Mutating a nanobody against leucine-rich repeat-containing protein 7

Target, leucine-rich repeat-containing protein 7: MTTKRKIIGRLVPCRCFRAEEEVISVLDYSHCSLQHVPKEVYSFERSLEELYLDANQIDELPKPLFGCQALRKLSVPDNDLSSLPTTIASLVNLRELDISKNGKHSTCECRA

Starting nanobody, numbered sequentially along the chain: EVQLVESGGGLVQAGGSLRLSCVASGINVSEHSMAWYRQPPGNERDWVATILDEMIFYADSVKGRFTVSRDNAKNTLYLQMNSLEPEDTATYYCWDGDNSIWGQGTLVTVSS

The predicted pose of the binder on its target:
Amino acid sequence: MTTKRKIIGRLVPCRCFRAEEEVISVLDYSHCSLQHVPKEVYSFERSLEELYLDANQIDELPKPLFGCQALRKLSVPDNDLSSLPTTIASLVNLRELDISKNGKHSTCECRA
Amino acid sequence: EVQLVESGGGLVQAGGSLRLSCVASGINVSEHSMAWYRQPPGNERDWVATILDEMIFYADSVKGRFTVSRDNAKNTLYLQMNSLEPEDTATYYCWDGDNSIWGQGTLVTVSS
Repeated sequence: MTTKRKIIGRLVPCRCFRAEEEVISVLDYSHCSLQHVPKEVYSFERSLEELYLDANQIDELPKPLFGCQALRKLSVPDNDLSSLPTTIASLVNLRELDISKNGKHSTCECRA
Repeated sequence: EVQLVESGGGLVQAGGSLRLSCVASGINVSEHSMAWYRQPPGNERDWVATILDEMIFYADSVKGRFTVSRDNAKNTLYLQMNSLEPEDTATYYCWDGDNSIWGQGTLVTVSS
């Protein structure tokens, strides 16, 4: 049984909540002012199917994320990503990827 | 008023090649996260490839066989599909991630 994600209110920062069993398949951290992927995501690496990180300030997706082999949807639009590791191909079940509104800052700002 | 129009689909034998086109209006394909998805008959839509700036990523199942490119002067996204297999049979969709707009799709049928 895949249980929809439950968030314990608007705890600061946003947090995931296990519903009945320890099978959490959907995590939504959208609009949570995150600079890093929350470490608690990796506690669900065997069951996590959908991860939403929309509208944060994340600048990299760390390697442990790509151990979440059940992941079908990865949504990270409107963040500060400039690259993704090539290991994204290890997510063999990935069916949806959204990295829109990242990389807008591909200019030579680094020369300022 | 954003529109994406796919074309280039058809019937092809296994081992063959096709090039799909996605002509965009209302946006510049060079400024958005653009992607190809496919929906096999009776199945869910699957991510195929994404292009954002110089970042190009492929699903494991098509890596090495499919190539995404774009022609900014024609505002067109391409998907070159080589070494086609019957499992590649699907309706292929172009997606503009920044606006969450889909094209209407183009059918690719790969016969054995």

All structures and binding effects described here were computed, not measured.

1. The first variant combined D53S and G97V, and was predicted to bind far worse than its parent, the starting design. In the parent, binder Asp53 in CDR2 only grazed target Asn102, Gly103 and Lys104, while Gly97 in CDR3 hydrogen-bonded through its backbone to target Ser100. The variant had no reliable pose. A branched valine could have crowded that close backbone approach, but the two mutations were not separated.

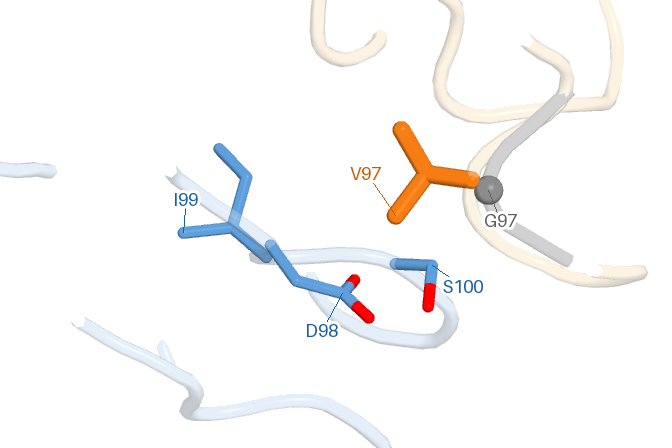
G97V overlaid on the parent's pose near target Asp98, Ile99 and Ser100, with the old side chain gray, the new one orange and target residues blue. Dashes in these pictures mark polar contacts in a single prediction; the description keeps to bonds found in a majority of the models.

2. After G97L, predicted binding deteriorated sharply, and no convincing complex was found. This time the binder's glycine was changed alone. Leucine still has the backbone groups for a hydrogen bond to target Ser100, so the likely problem was a lack of room for its side chain, or a loop shape that needed glycine's flexibility.

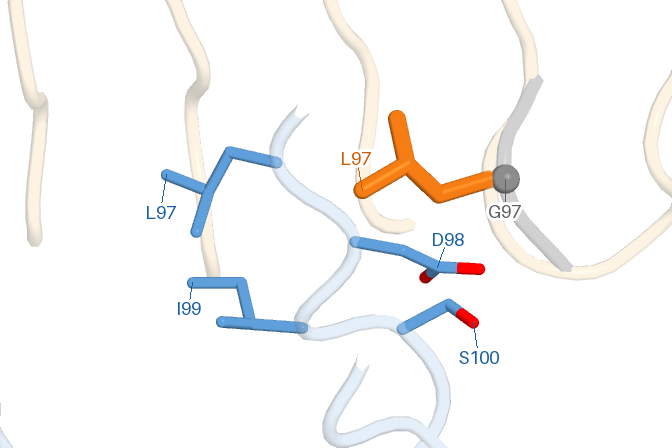
G97L overlaid on the parent's pose, with target Leu97, Asp98, Ile99 and Ser100.

3. S33Y sent predicted binding far below the parent's. Binder Ser33 in CDR1 had rested against target Ser100, the same residue that Gly97 reached. With tyrosine there, the binder could not be placed with confidence. Tyrosine keeps a hydroxyl but carries it on a large ring, which probably did not fit where two serines had met.

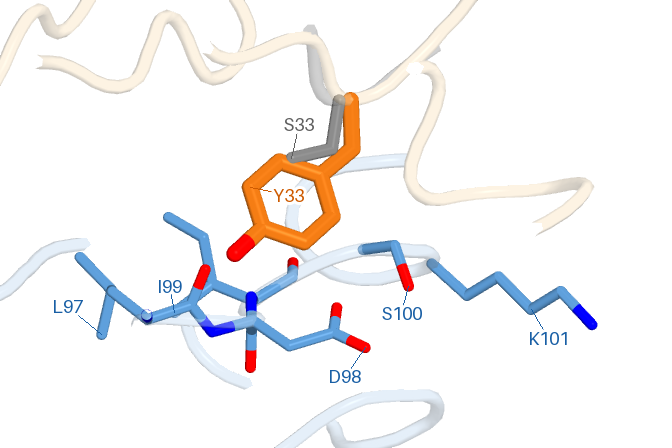
S33Y overlaid on the parent's pose, with target residues Leu97 through Lys101.

4. The M55K and F57M variant was predicted to be a badly impaired binder. In the parent's CDR2, Met55 lay against target Ser82 and Ser83, and Phe57 against the hydrophobic Leu84, Ile88 and Ile99. The variant put a charge at the first site and a flexible chain in place of the ring at the second. Either could have disturbed the packing, and there was no dependable pose to show which.

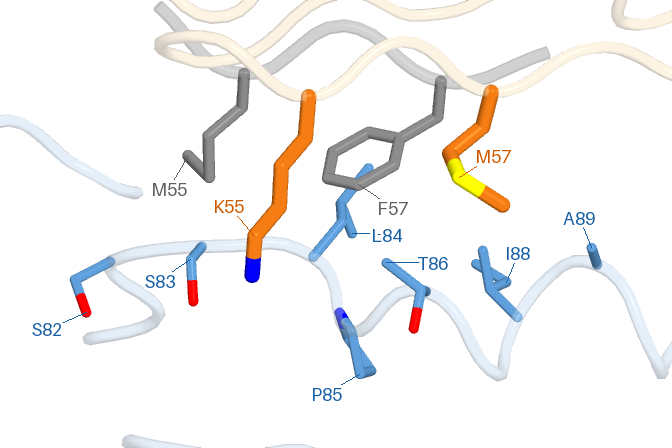
M55K and F57M near target Ser82, Ser83, Leu84 and Ile88.

5. Together, D53E and M55L were predicted to destabilize binding. Both were conservative mutations: glutamate lengthened the acidic side chain that had brushed target Asn102 to Lys104, and leucine replaced the unbranched methionine lying on target Ser82 and Ser83. Even so, the bound pose became uncertain. Keeping charge and hydrophobicity was evidently not enough, though the loss could not be assigned to either mutation.

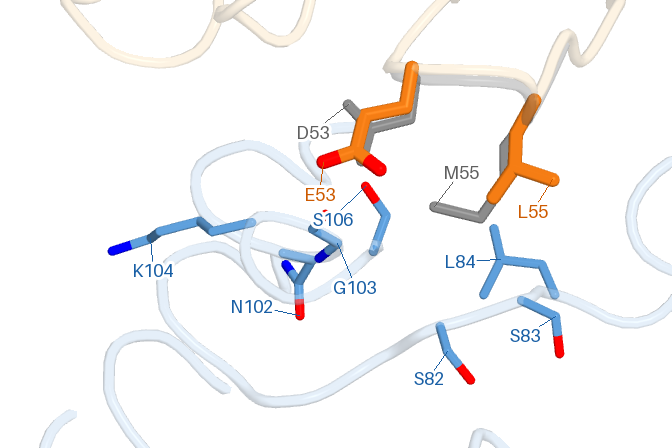
D53E and M55L overlaid on the parent's pose, near target Ser82 to Leu84 and Asn102 to Lys104.

6. With S33I and W95K, modelled binding deteriorated greatly. Binder Ser33 had touched target Ser100, and Trp95 in CDR3 had packed against target Asp98. A lysine near an aspartate might look like a ready salt bridge, but no trustworthy pose emerged to support one. The extra bulk at 33, the loss of the broad ring at 95, or both may have been responsible.

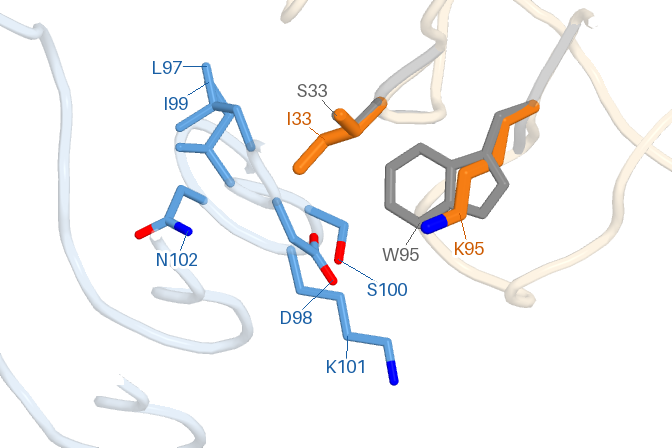
S33I and W95K overlaid on the parent's pose, with target residues Leu97 through Asn102.

7. L52M put predicted binding well down against the parent. Binder Leu52 in CDR2 had packed on target Ile99 and Asn102, whereas the methionine variant had no well-defined docking position. The two residues are similar in size and both hydrophobic, so the difference may have come from shape, with a compact branched side chain suiting this spot better than a long flexible one.

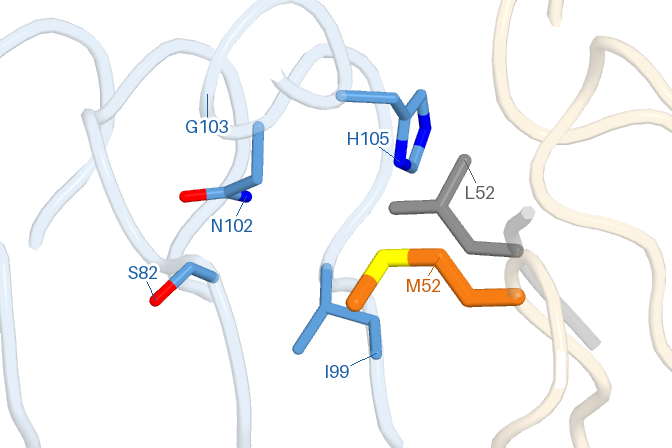
L52M near target Ser82, Ile99, Asn102, Gly103 and His105.

8. The L52I and D98N variant came out as a roughly equivalent binder in the prediction, and the parent was kept. Its pose, however, was different. Binder Ile52 packed on target Leu84 and Ile88 instead of Ile99 and Asn102. In CDR3, Asp98 had only skimmed target Ser100 and Lys101, while Asn98 hydrogen-bonded to target Thr86. The tie therefore did not show that these residues were interchangeable within the original pose.

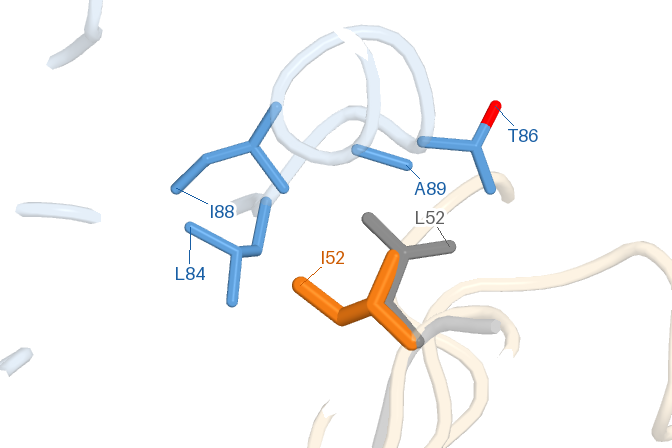
L52I with the old binder overlaid on the new pose, near target Leu84, Thr86, Ile88 and Ala89.

9. Pairing L52I with G97R was predicted to be strongly destabilizing for binding. No credible pose remained to preserve the contacts of binder Leu52 with target Ile99 and Asn102, or of Gly97 with target Ser100. Ile52 had been tolerated alongside Asn98, whereas leucine at 97 had been costly by itself. That made the large arginine the likelier cause, without proving it.

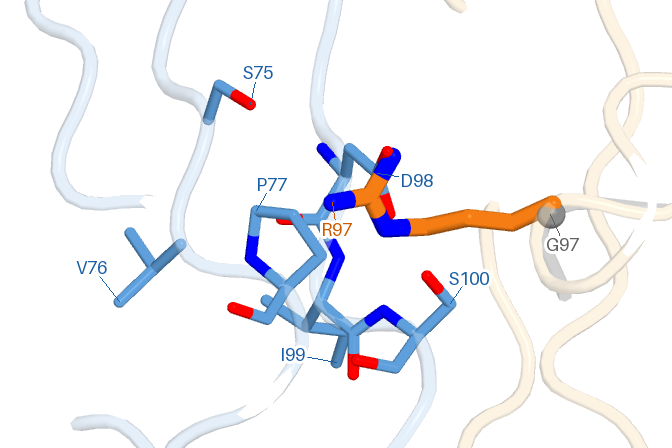
G97R overlaid on the parent's pose, near target Ser75 to Pro77 and Asp98 to Ser100.

10. After M34L and D53R, predicted binding improved, and this variant became the parent. Binder residue 34 in CDR1 had no persistent target contact as either methionine or leucine. Arg53 had none either, where Asp53 had lightly touched target Asn102 to Lys104. The pose shifted, but the contacts did not explain the gain, and neither mutation could be credited alone.

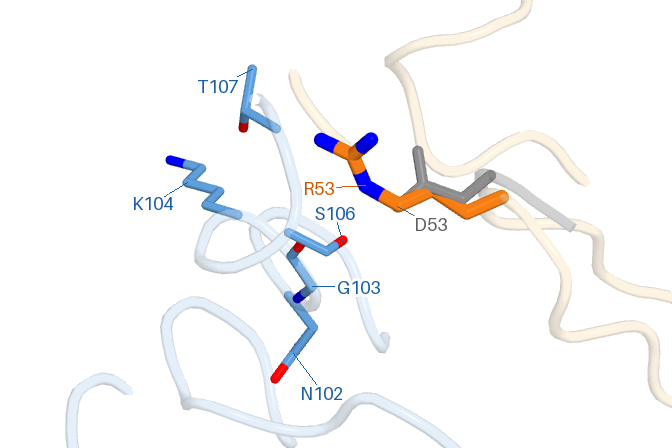
D53R near target Asn102, Gly103, Lys104, Ser106 and Thr107.

11. D98R took predicted binding far below that of the new parent. Binder Asp98 had no consistent target contact in this parent, yet the arginine variant lost any reliable pose. Reversing the charge may have been unfavorable near target Lys101, or may have changed the shape of CDR3. No lost contact accounted for the result.

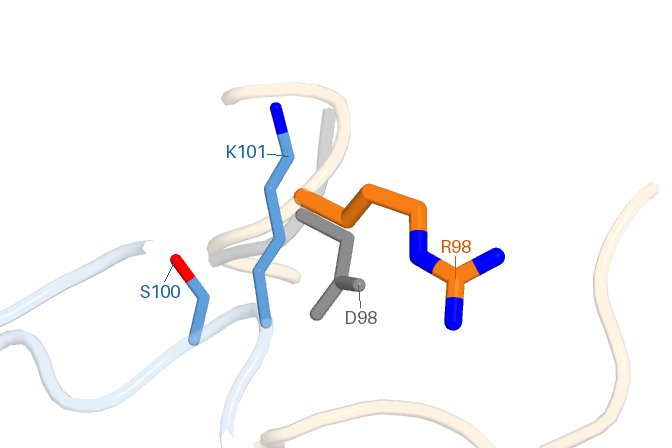
D98R overlaid on the parent's pose, with target Ser100 and Lys101.

12. The W95R variant was also predicted to be a severely impaired binder, with no convincing placement on the target. Binder Trp95 had packed on target Asp98 in the starting design, but made no steady contact in this parent. As with lysine earlier, a positive charge brought no evident benefit from that aspartate. The tryptophan may have helped to support the binder's own surface and CDR3.

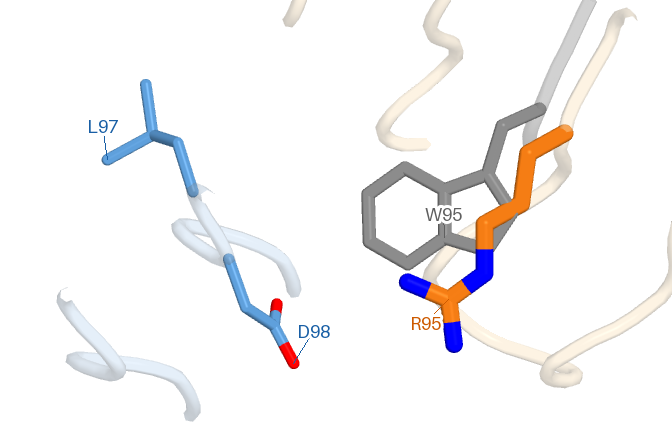
W95R with target Leu97 and Asp98.

13. F57V was predicted to stabilize binding, and was carried forward along with M34L and D53R. In the parent, binder Phe57 no longer held a steady contact with the target. Val57 packed on target Leu84 and Ile88, the pose shifted, and binder Met55 gained a contact with target Asn102. The smaller hydrophobic side chain probably let CDR2 settle more snugly against this patch. As a single mutation, it could take the credit.

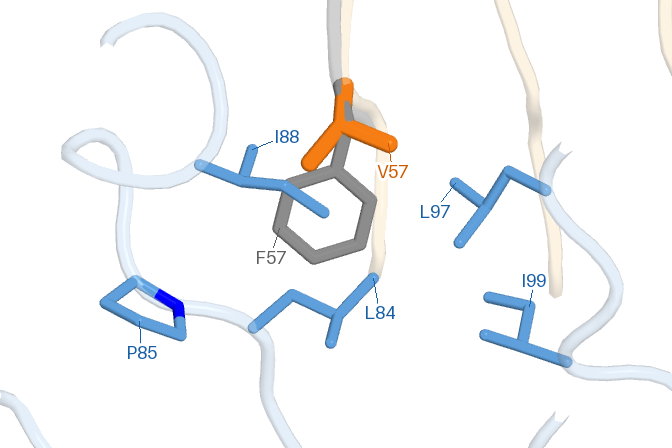
F57V near target Leu84, Pro85, Ile88, Leu97 and Ile99.

14. With M55T, computed binding deteriorated markedly. Binder Met55 had spanned target Ser82, Ser83 and Asn102, while the shorter Thr55 touched Ser83 and Leu84. Binder Arg53 picked up hydrogen bonds to the backbone of target Leu81 and Ser82, plus packing on Ser82, but Ser33 lost its contact with target Ser100. The new hydrogen bonds did not compensate, which suggested that methionine's reach helped seat the binder across both target loops.

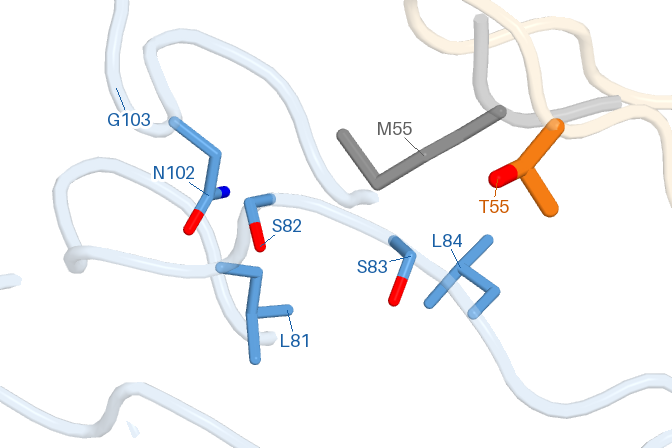
M55T near target Leu81 to Leu84, Asn102 and Gly103.

15. R53I left predicted binding far down on the parent. In the pose adopted after F57V, binder Arg53 packed against target Gly103 and hydrogen-bonded to its backbone. Isoleucine's side chain cannot make that bond, and the variant had no dependable pose. A short, branched hydrocarbon was probably a poor match for the exposed polar backbone of this loop.

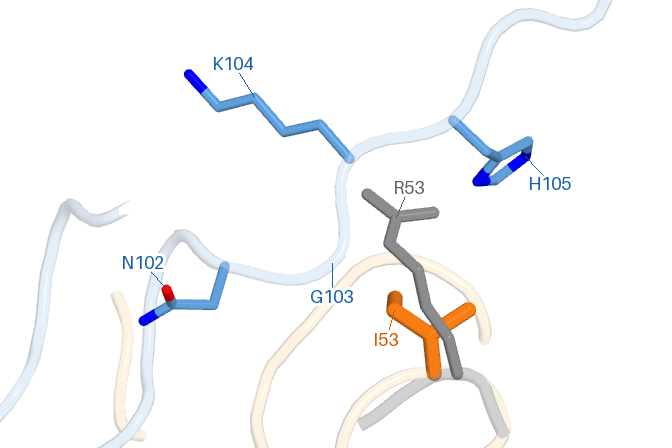
R53I overlaid on the parent's pose, with target Asn102, Gly103, Lys104 and His105.

16. The Y58V and G97Y variant was predicted to be a much poorer binder and could not be docked with confidence. Binder Tyr58 in CDR2 had made only glancing contact with target Ala89, while Gly97 still hydrogen-bonded to target Ser100. An aromatic ring at 97 fitted the pattern seen with valine, leucine and arginine there, although Y58V may have contributed.

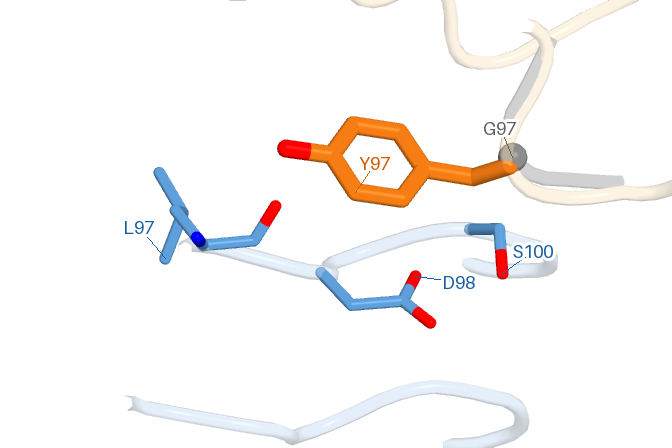
G97Y overlaid on the parent's pose, with target Leu97, Asp98 and Ser100.

17. R53Q with M55W was predicted to be about neutral for binding, so the parent stayed. Binder Gln53 kept the hydrogen bond to the backbone of target Gly103 but lost arginine's packing there. Trp55 covered target Leu81 to Leu84 and Gly103, giving up methionine's contact with Asn102, and binder Asp46 gained packing on target Arg95. In this combination, position 53 needed no positive charge and position 55 had room for a large ring, but the broader contact brought no clear gain.

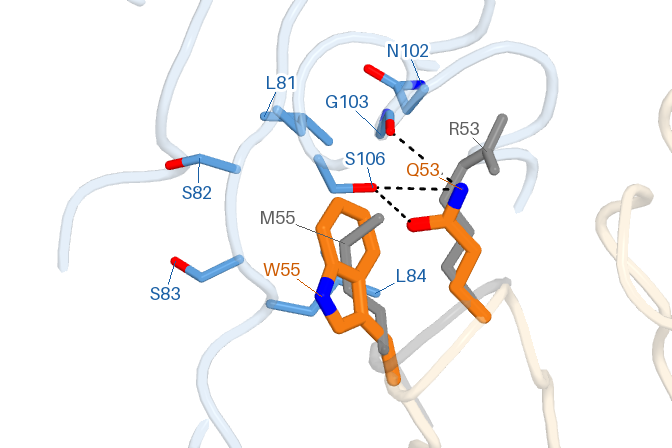
R53Q and M55W near target Leu81 to Leu84, Asn102 and Gly103.

The best design overall was variant 13, carrying M34L, D53R and F57V. It was predicted to bind far better than the starting nanobody, with moderate confidence in the modelled interface.

Final sequence: EVQLVESGGGLVQAGGSLRLSCVASGINVSEHSLAWYRQPPGNERDWVATILREMIVYADSVKGRFTVSRDNAKNTLYLQMNSLEPEDTATYYCWDGDNSIWGQGTLVTVSS

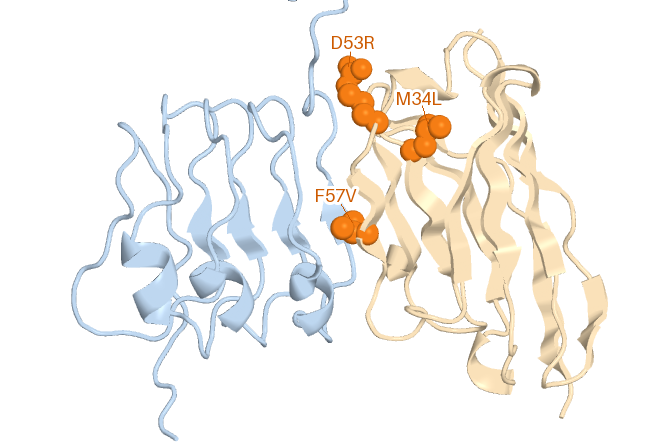
The whole final complex, with the target pale blue, the binder pale orange and the side chains that differ from the start as orange spheres.

The predictions favored a binder that lay along the target's strand from Glu96 to Asp98 and covered the loops nearby. The framework supplied much of this contact. Binder Tyr37 packed on target Glu96 and hydrogen-bonded to the backbone of Leu97. Binder Trp47 packed on target Leu94, Arg95 and Leu97 and made a backbone-to-backbone hydrogen bond with Arg95, which also formed salt bridges with binder Glu44 and Asp46. Binder Thr50 touched target Ile99, and Asp60 touched target Ala89 and Val92. None of these binder positions was mutated, so their importance was inferred from contacts alone.

In CDR2, the predictions favored leucine at 52 against target Ile99 and Asn102, and a small hydrophobic valine at 57 against target Leu84 and Ile88. Position 53 suited a long polar side chain able to hydrogen-bond to the backbone of target Gly103. Position 55 suited one large enough to span both target loops, either methionine or, with Gln53, tryptophan. Around target Asp98 and Ser100, the preferred binder residues were the original Trp95, small Ser33 and Gly97. Leu34 was retained without any separate evidence of benefit.

The changes to avoid, by these predictions, were any tested side chain at 97, bulk at 33, a positive charge at 95 or 98, methionine at 52, isoleucine at 53 and threonine at 55.